# Substitutions in a nanobody designed against the molybdopterin converting factor small subunit

The target, from Actinomycetes: MTVTVRYFAGARAAAGVDTENRDAATLDELVGQIVGDHGEKLERVLTACSFLVDGTTTRDRSLSLAPGTVVDVLPPFAGG

The starting nanobody: QVQLVESGGGLVQPGGSLRLSCAASGFTFIIEIMGWYRQAPGKQRELVARFAEGYPSLYADSVKGRFTISGDNAKNTVYLQMNSLKPEDTAVYYCNAILGDPPNPDVLYRYWGQGTQVTVSS

A model of the two together, with the target as the first chain:
């Protein structure tokens, strides 16, 4: 059930922490938790951010998260 | 011009070792993440390992315990130590870098190297 969240660049500044553990079953649930705890600055970053789930980019927020999964929160890449 | 230069590939027998290097240059950015991906003939490119300073490194399940990624920020270089190599590890290995620009922290830049061939065969 526990996943590790790691923040990079502007997402790290917005969250105010480098890393944290969350108890979430889907990426969507995880996003709701971190927005709820870290507030509007992180929410703005997340509207355009990239997620790497165990090193693989995803845009599917319904993706299931297994225990021990690592989720990286990144600002968007230049040039798309 | 940002460049990523891989080296260290080659032909090796099963059970052998290789050490890959990727040197990044041509930028004033900072390195947020560096990593290795691989692509075997007829297969899709897959993550092998990722390094980010200050965080534990990440590995594909298929290489855990055999491969070690490390970084030398002073040289803008990442290394992949590959031990106990198997024929299944045969692939072109690509370096990937994700760079940040502190004045513009809301955007990242992603670059790929040209690839280095690793062949594990008796």
């Amino acid at each position: 059930m526990t996943v590790t969240v790691r923040y990079f660049a502007g997402a790290r500044a917005a969250a105010g922490v480098d890393t944290e553990n969350r108890d979430a079953a889907t990426l969507d649930e995880l996003v709701g938790q971190i927005v709820g705890d870290h507030g509007e600055k992180l929410e703005r970053v997340l509207t355009a951010c990239s997620f790497l789930v165990d090193g693989t980019t995803t845009r599917d927020r319904s993706l299931s998260l297994a225990p021990g999964t690592v989720v990286d929160v990144l600002p968007p890449f230049a040039g798309g | 011009q940002v460049q990523l230069v891989e080296s260290g590939g080659g032909l090796v027998q099963p059970g052998g070792s290789l050490r890959l290097s990727c040197a990044a240059s041509g930028f004033t950015f900072i390195i947020e993440i560096m990593g290795w991906y691989r692509q075997a003939p007829g297969k899709q490119r897959e993550l092998v390992a990722r390094f980010a300073e200050g965080y534990p490194s990440l590995y594909a399940d298929s290489v855990k315990g055999r491969f070690t990624i490390s970084g030398d920020n002073a040289k803008n270089t990442v290394y992949l130590q590959m031990n106990s190599l198997k024929p299944e590890d045969t692939a072109v290995y690509y370096c990937n870098a994700i760079l940040g620009d502190p004045p513009n922290p809301d955007v990242l830049y992603r670059y790929w190297g040209q690839g280095t061939q690793v062949t594990v065969s008796s």

The site included a strand surface (Arg6, Phe8, Leu52, Val70, Asp72 and Leu74), helical Gly10 and Arg12, and loops carrying Asp18, Gly55, Thr57 and Pro75 to Ala78. The nanobody's CDR1 lay against target Phe8 and Arg12, CDR2 near target Arg6, and CDR3 along the target's C-terminal tail. Residues are numbered sequentially along each chain, without an antibody numbering scheme.

All structures were predicted, and each effect came from comparing modelled interfaces rather than from measurement. Every variant was made from the best design so far and compared with it.

## 1. Ala52 to Leu and Tyr55 to Asn

Changing Ala52 to Leu and Tyr55 to Asn, both in CDR2, was predicted to be strongly deleterious. Both original residues had rested against target Phe8, and Tyr55 had also contacted target Arg6 and hydrogen-bonded to the backbone of target Tyr7 and Asp18. The variant could not be placed reliably. Crowding by leucine or loss of the aromatic ring could have been responsible.

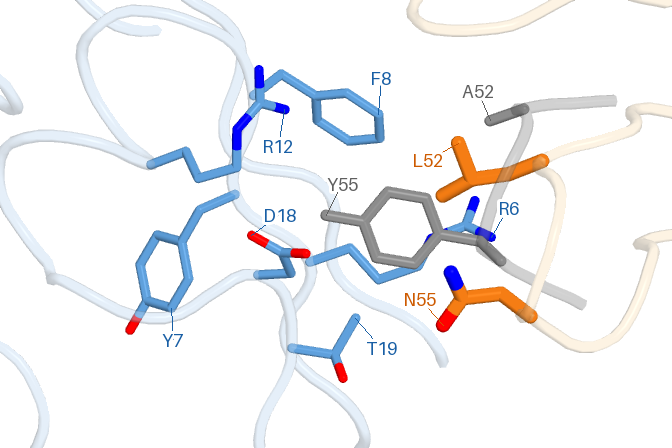
Ala52 to Leu and Tyr55 to Asn near target Arg6, Phe8 and Asp18, with old side chains gray, new ones orange and target residues blue. Dashes in these pictures mark polar contacts in a single prediction; the text follows the consensus of the predictions, so the two can differ.

## 2. Glu32 to Asp and Ile33 to Leu

With Glu32 to Asp and Ile33 to Leu in CDR1, the variant ranked far lower. Glu32 had formed a salt bridge with target Arg12, and Ile33 had touched target Phe8. Although the substitutions preserved charge and hydrophobicity, no dependable complex emerged. Reach or shape may have mattered, and the starting design was retained.

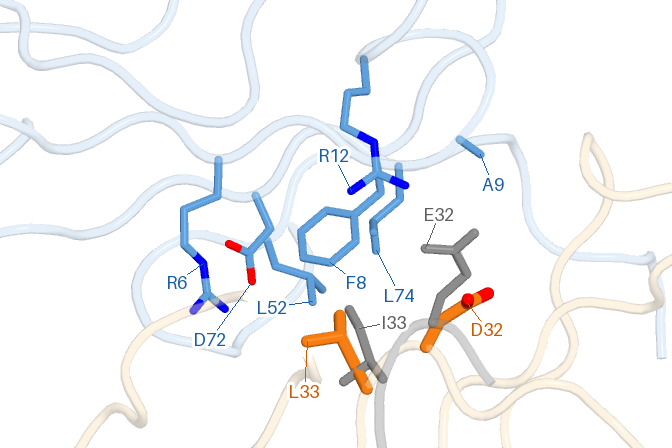
Glu32 to Asp and Ile33 to Leu beside target Phe8 and Arg12.

## 3. Ile33 to Met and Pro56 to Glu

Predicted affinity rose with Ile33 to Met in CDR1 and Pro56 to Glu in CDR2. Whereas isoleucine had met only target Phe8, the longer, flexible methionine also reached target Leu52, Asp72 and Leu74. Glu56 preserved proline's backbone hydrogen bond to target Arg6. Broader packing was a plausible cause, though this comparison could not separate the substitutions. Both were carried forward.

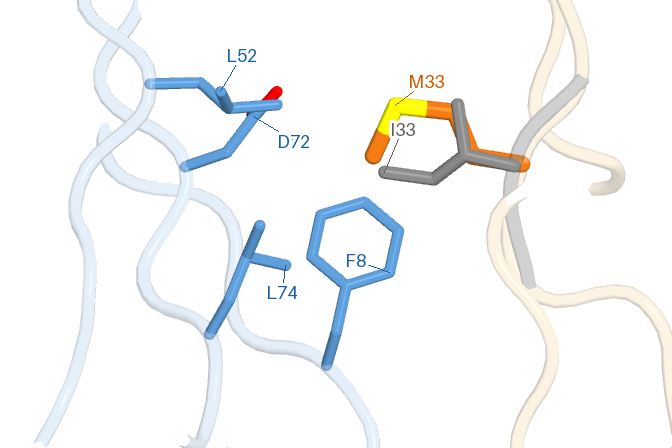
Ile33 to Met among target Phe8, Leu52, Asp72 and Leu74.

## 4. Asp106 to Leu and Arg110 to Thr

The CDR3 pair Asp106 to Leu and Arg110 to Thr was predicted to be neutral. Asp106 had only grazed the target, while leucine settled against target Gly10. Thr110 maintained contact with target Phe77 but lacked arginine's hydrogen bond to target Thr57. These changes were either minor or offsetting, and neither was kept.

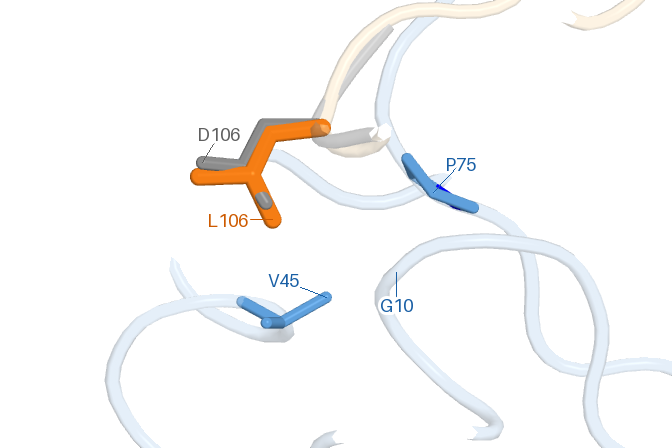
Asp106 to Leu near target Gly10 and Pro75.

## 5. Glu32 to Met

Substituting Glu32 to Met weakened predicted binding. Methionine touched target Phe8 but gave up the contact with target Ala9 and the salt bridge to target Arg12. The backbone hydrogen bond between binder Pro105 and target Gly10 also disappeared. A hydrophobic contact apparently could not replace the charge pair.

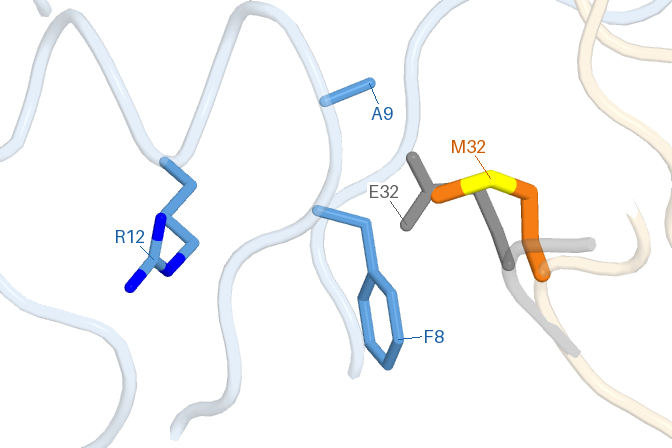
Glu32 to Met beside target Phe8, Ala9 and Arg12.

## 6. Leu58 to Ile and Arg110 to Gln

Combining Leu58 to Ile in CDR2 with Arg110 to Gln left predicted affinity about the same. Isoleucine retained the contacts with target Arg6 and Val70 and added target Asp54, while binder Leu47 gained contact with target Gly55. Glutamine stayed against target Phe77 without bonding to target Thr57. The extra contacts brought no net advantage, and the pair was not adopted.

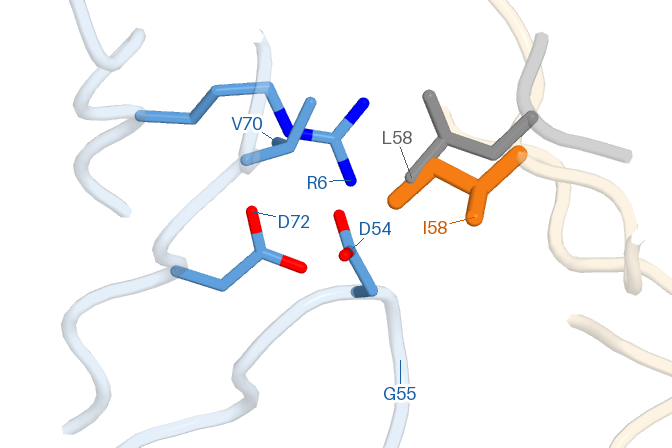
Leu58 to Ile near target Arg6, Asp54 and Val70.

## 7. Leu108 to Val

The variant with Leu108 to Val in CDR3 ranked higher. Valine preserved the backbone hydrogen bonds to target Pro76 and Ala78 and the packing against target Pro75 and Phe77. It no longer reached target Leu74, but binder Ile98 now did, and binder Glu32 gained contact with target Phe8. The smaller side chain may have let its neighbours settle closer. This became the best design so far.

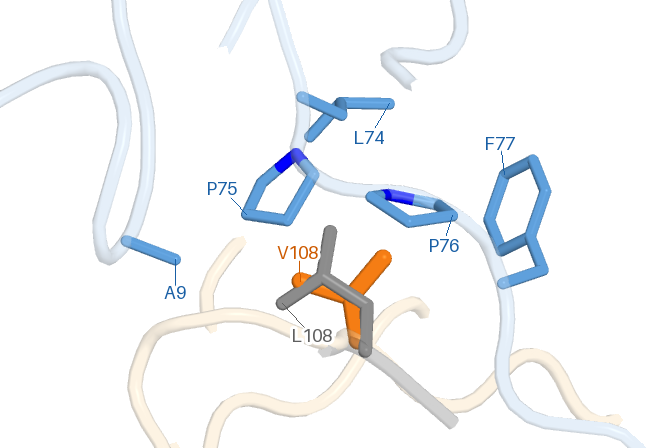
Leu108 to Val beside target Leu74, Pro75, Pro76 and Phe77.

## 8. Arg110 to Met

On its own, Arg110 to Met was predicted to be neutral. Methionine lay against target Phe77 as arginine had, but made no hydrogen bond to target Thr57. Neither that bond nor the positive charge therefore seemed essential. Arg110 stayed in place.

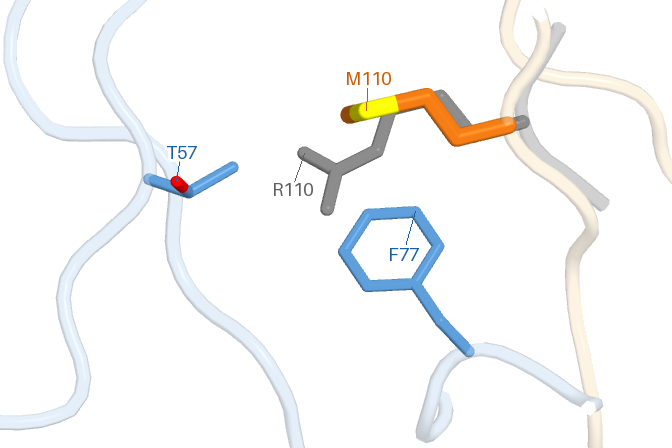
Arg110 to Met near target Thr57 and Phe77.

## 9. Met33 to Ile and Asn104 to Arg

Predicted affinity fell with Met33 to Ile and Asn104 to Arg. Isoleucine retained target Phe8 but lost target Leu52, Asp72 and Leu74. Binder Arg50 regained a salt bridge with target Asp72, while also approaching the like-charged target Arg6. Neither residue at CDR3 position 104 made a steady contact, which cast suspicion on position 33.

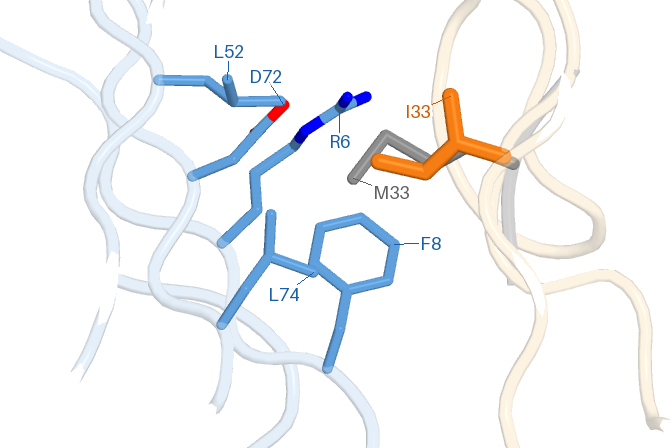
Met33 to Ile among target Phe8, Leu52, Asp72 and Leu74.

## 10. Tyr55 to Phe

Changing Tyr55 to Phe made no appreciable difference to predicted binding. Phenylalanine still lay against target Arg6, Phe8 and Asp18, although the hydrogen bonds to the target backbone were gone. The ring thus appeared more important than its hydroxyl group. Tyrosine was retained.

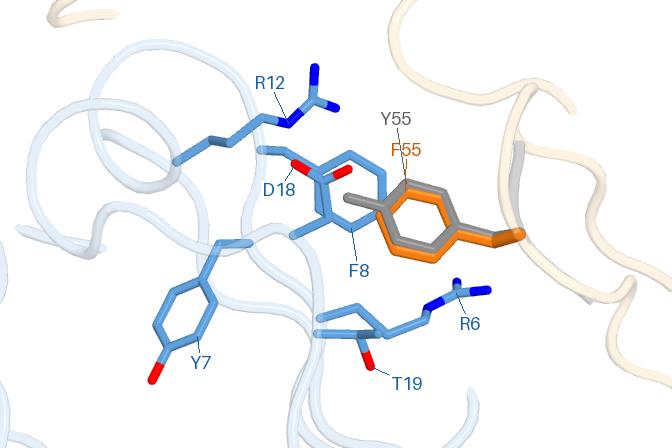
Tyr55 to Phe beside target Arg6, Tyr7, Phe8 and Asp18.

## 11. Met33 to Ile

Made alone, Met33 to Ile was predicted to be deleterious. This position's contacts again shrank to target Phe8, and binder Arg50 again paired with target Asp72 close to target Arg6. Because Glu56 remained, the comparison isolated a benefit of methionine, probably its reach across the strand surface. The restored salt bridge did not compensate.

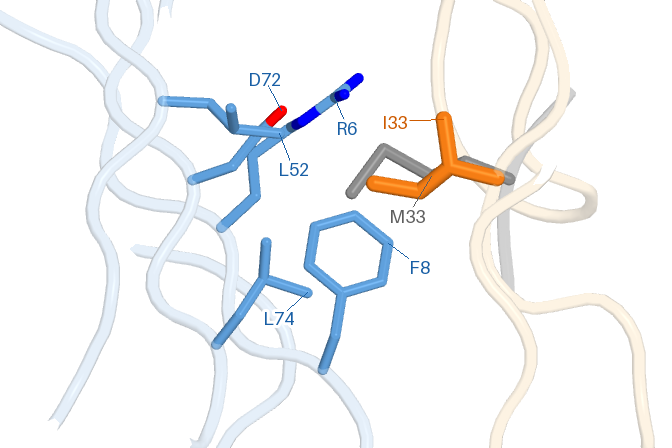
Met33 to Ile near target Arg6, Phe8, Leu52, Asp72 and Leu74.

## 12. Tyr55 to Leu and Arg110 to Ile

The combination of Tyr55 to Leu and Arg110 to Ile ranked lower. Leucine touched target Arg6 and Phe8 but lost the contact with target Asp18 and the hydrogen bonds. Isoleucine kept target Phe77 but not the bond to target Thr57. Since position 110 had tolerated other uncharged residues, the missing ring was the likelier cause, though it was not isolated here.

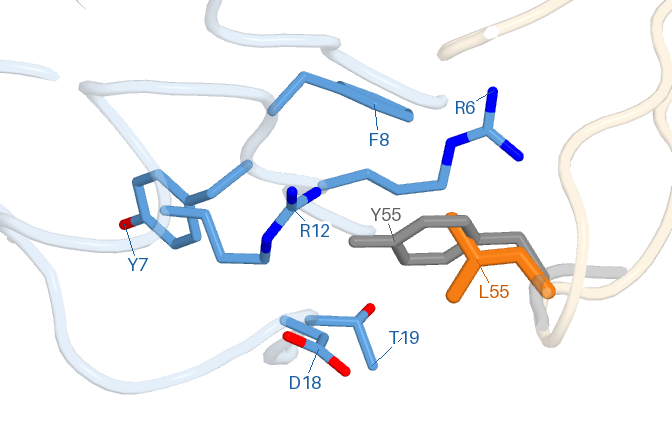
Tyr55 to Leu beside target Arg6, Phe8 and Asp18.

## 13. Arg50 to Ser

Predicted binding was stronger with Arg50 to Ser in CDR2. By this stage arginine only brushed target Leu52 and Gly55, and serine made just a marginal contact with target Arg6. Binder Leu47 gained contact with target Gly55, while binder Met33 lost target Leu74. The contacts did not clearly explain the gain, but removing a bulky, unpaired positive charge near target Arg6 may have helped. Ser50 joined the best design so far.

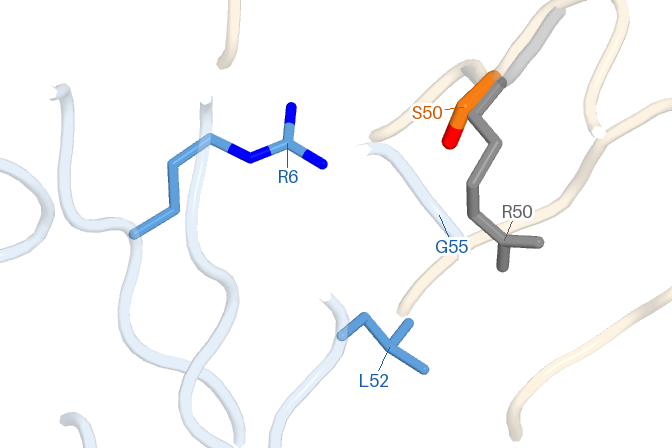
Arg50 to Ser near target Arg6, Leu52 and Gly55.

## 14. Asp106 to Ile and Val108 to Trp

Predicted affinity fell sharply with Asp106 to Ile and Val108 to Trp. Position 106 remained peripheral. Tryptophan kept the backbone hydrogen bonds but exchanged target Phe77 for target Leu74. CDR3 gained contacts with target Ala9 and Gly79, yet binder Glu32 lost target Ala9 and its salt bridge to target Arg12, and binder Leu47 left target Gly55. The bulky ring may have displaced the binder, although a role for Ile106 could not be excluded.

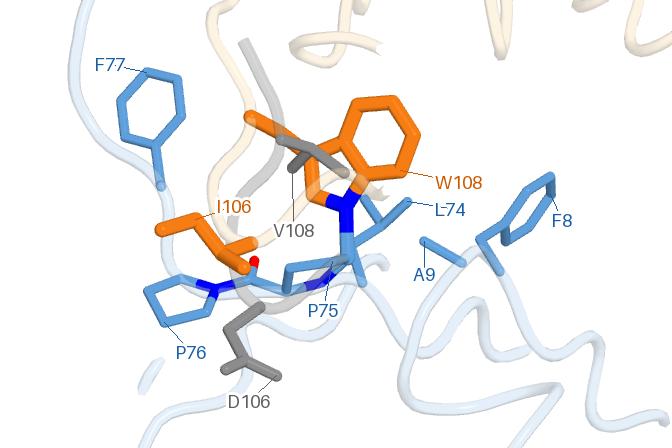
Asp106 to Ile and Val108 to Trp near target Leu74, Pro75, Pro76 and Phe77.

## 15. Arg110 to Asp

The charge reversal Arg110 to Asp gave weaker predicted binding. Aspartate still touched target Phe77, but the bond to target Thr57 was lost, as was binder Leu47's contact with target Gly55. Neutral variants had also lacked that bond, so a short, negatively charged side chain beside the aromatic ring was a more plausible liability.

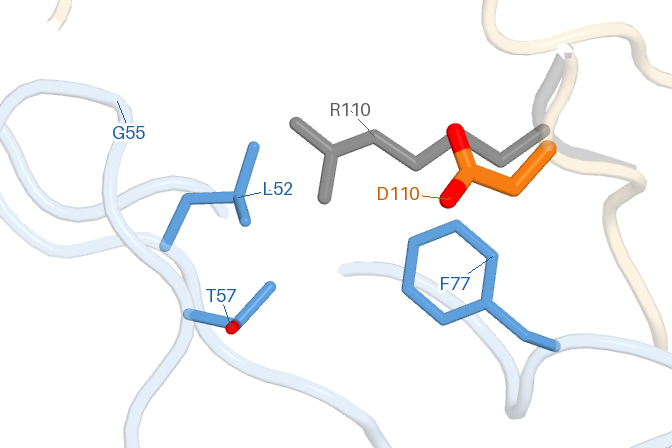
Arg110 to Asp near target Gly55, Thr57 and Phe77.

## 16. Glu32 to Gly

Glu32 to Gly was predicted to be strongly deleterious. Glutamate had contacted target Phe8 and Ala9 while pairing with target Arg12. Glycine had no side chain for either role and may also have loosened CDR1. The resulting complex was too uncertain to interpret.

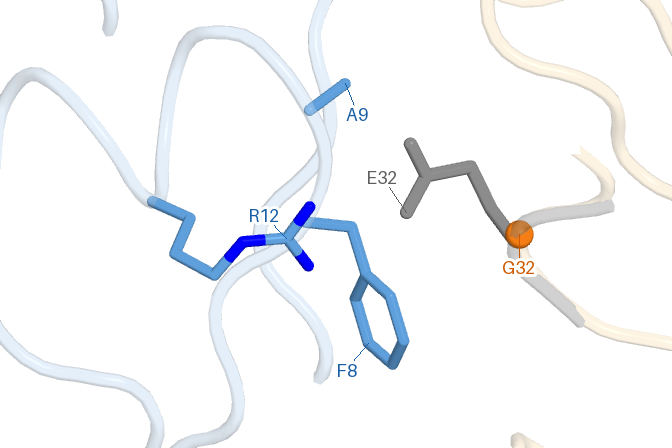
Glu32 to Gly, laid onto the earlier design's pose, beside target Phe8, Ala9 and Arg12.

## 17. Tyr55 to Trp

With Tyr55 to Trp, the variant ranked lower. Tryptophan touched the same target residues, Arg6, Phe8 and Asp18, without tyrosine's hydrogen bonds. Unlike phenylalanine, it also cost binder Glu56 its backbone bond to target Arg6 and binder Tyr37 its packing against target Gly55. The larger ring probably disturbed the surrounding fit.

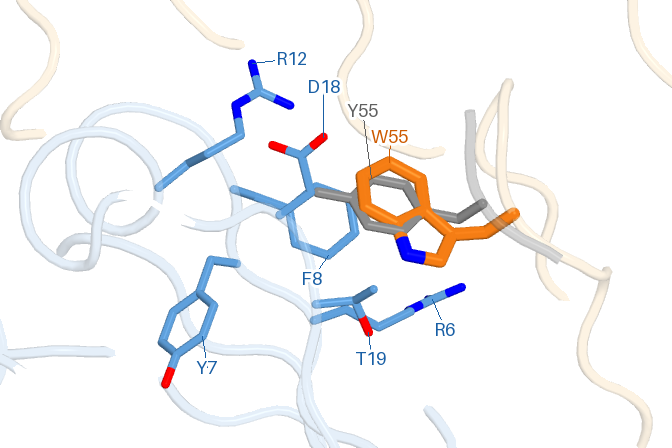
Tyr55 to Trp beside target Arg6, Tyr7, Phe8 and Asp18.

## 18. Glu32 to Lys

Substituting Glu32 to Lys made predicted binding much weaker. No trustworthy arrangement of the chains was found. Lysine would have put a positive charge where glutamate had paired with target Arg12, plausibly turning attraction into repulsion.

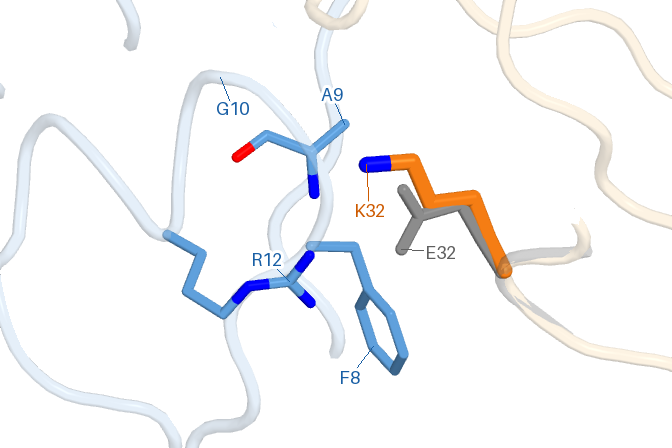
Glu32 to Lys, laid onto the earlier design's pose, near target Phe8, Ala9 and Arg12.

## 19. Tyr55 to Val

The variant with Tyr55 to Val ranked far lower. Valine reached only target Arg6, losing target Phe8, Asp18 and the hydrogen bonds. Binder Leu58 exchanged target Arg6 for target Asp54, and binder Tyr37 lost its packing against target Gly55. The short, branched side chain seemed unable to fill the ring's space.

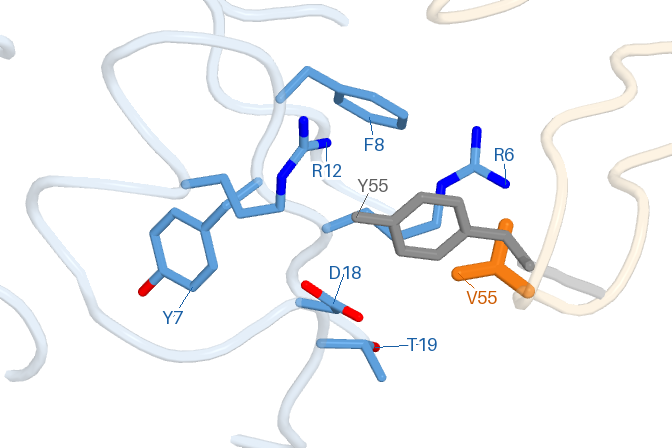
Tyr55 to Val near target Arg6, Phe8 and Asp18.

## The resulting design

The best design overall came from variant 13 and carried Ile33 to Met, Arg50 to Ser, Pro56 to Glu and Leu108 to Val. It ranked far higher than the starting nanobody, and its interface was predicted with confidence.

Its sequence was: QVQLVESGGGLVQPGGSLRLSCAASGFTFIIEMMGWYRQAPGKQRELVASFAEGYESLYADSVKGRFTISGDNAKNTVYLQMNSLKPEDTAVYYCNAILGDPPNPDVVYRYWGQGTQVTVSS

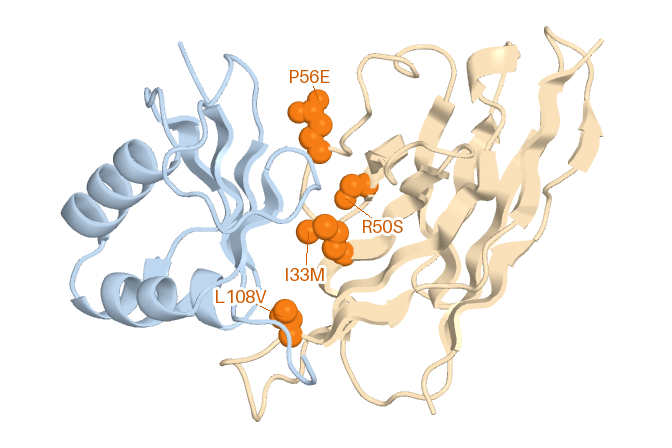
The final complex, with the target pale blue, the binder pale orange and side chains differing from the start shown as orange spheres.

## What the predictions favor

Around target Phe8, the predictions favor glutamate at binder position 32 to pair with target Arg12, methionine at 33 to reach target Leu52 and Asp72, and tyrosine or phenylalanine at 55 to lie against target Arg6 and Asp18. Serine is preferred to arginine at 50. Along the target's tail, a compact valine at 108 suits the backbone pairing with target Pro76 and Ala78, while position 110 can meet target Phe77 with arginine or methionine.

Binder Tyr37 and Leu47 against target Gly55, Leu58 against target Val70, and Ile98 against target Leu74 complete the main packing. The value of Glu56 was never tested separately.

The predictions argue against losing or reversing the charge at 32, isoleucine at 33, valine or tryptophan at 55, and aspartate at 110. Extra bulk at 52 or 108 is also suspect, although it was tested only alongside other substitutions.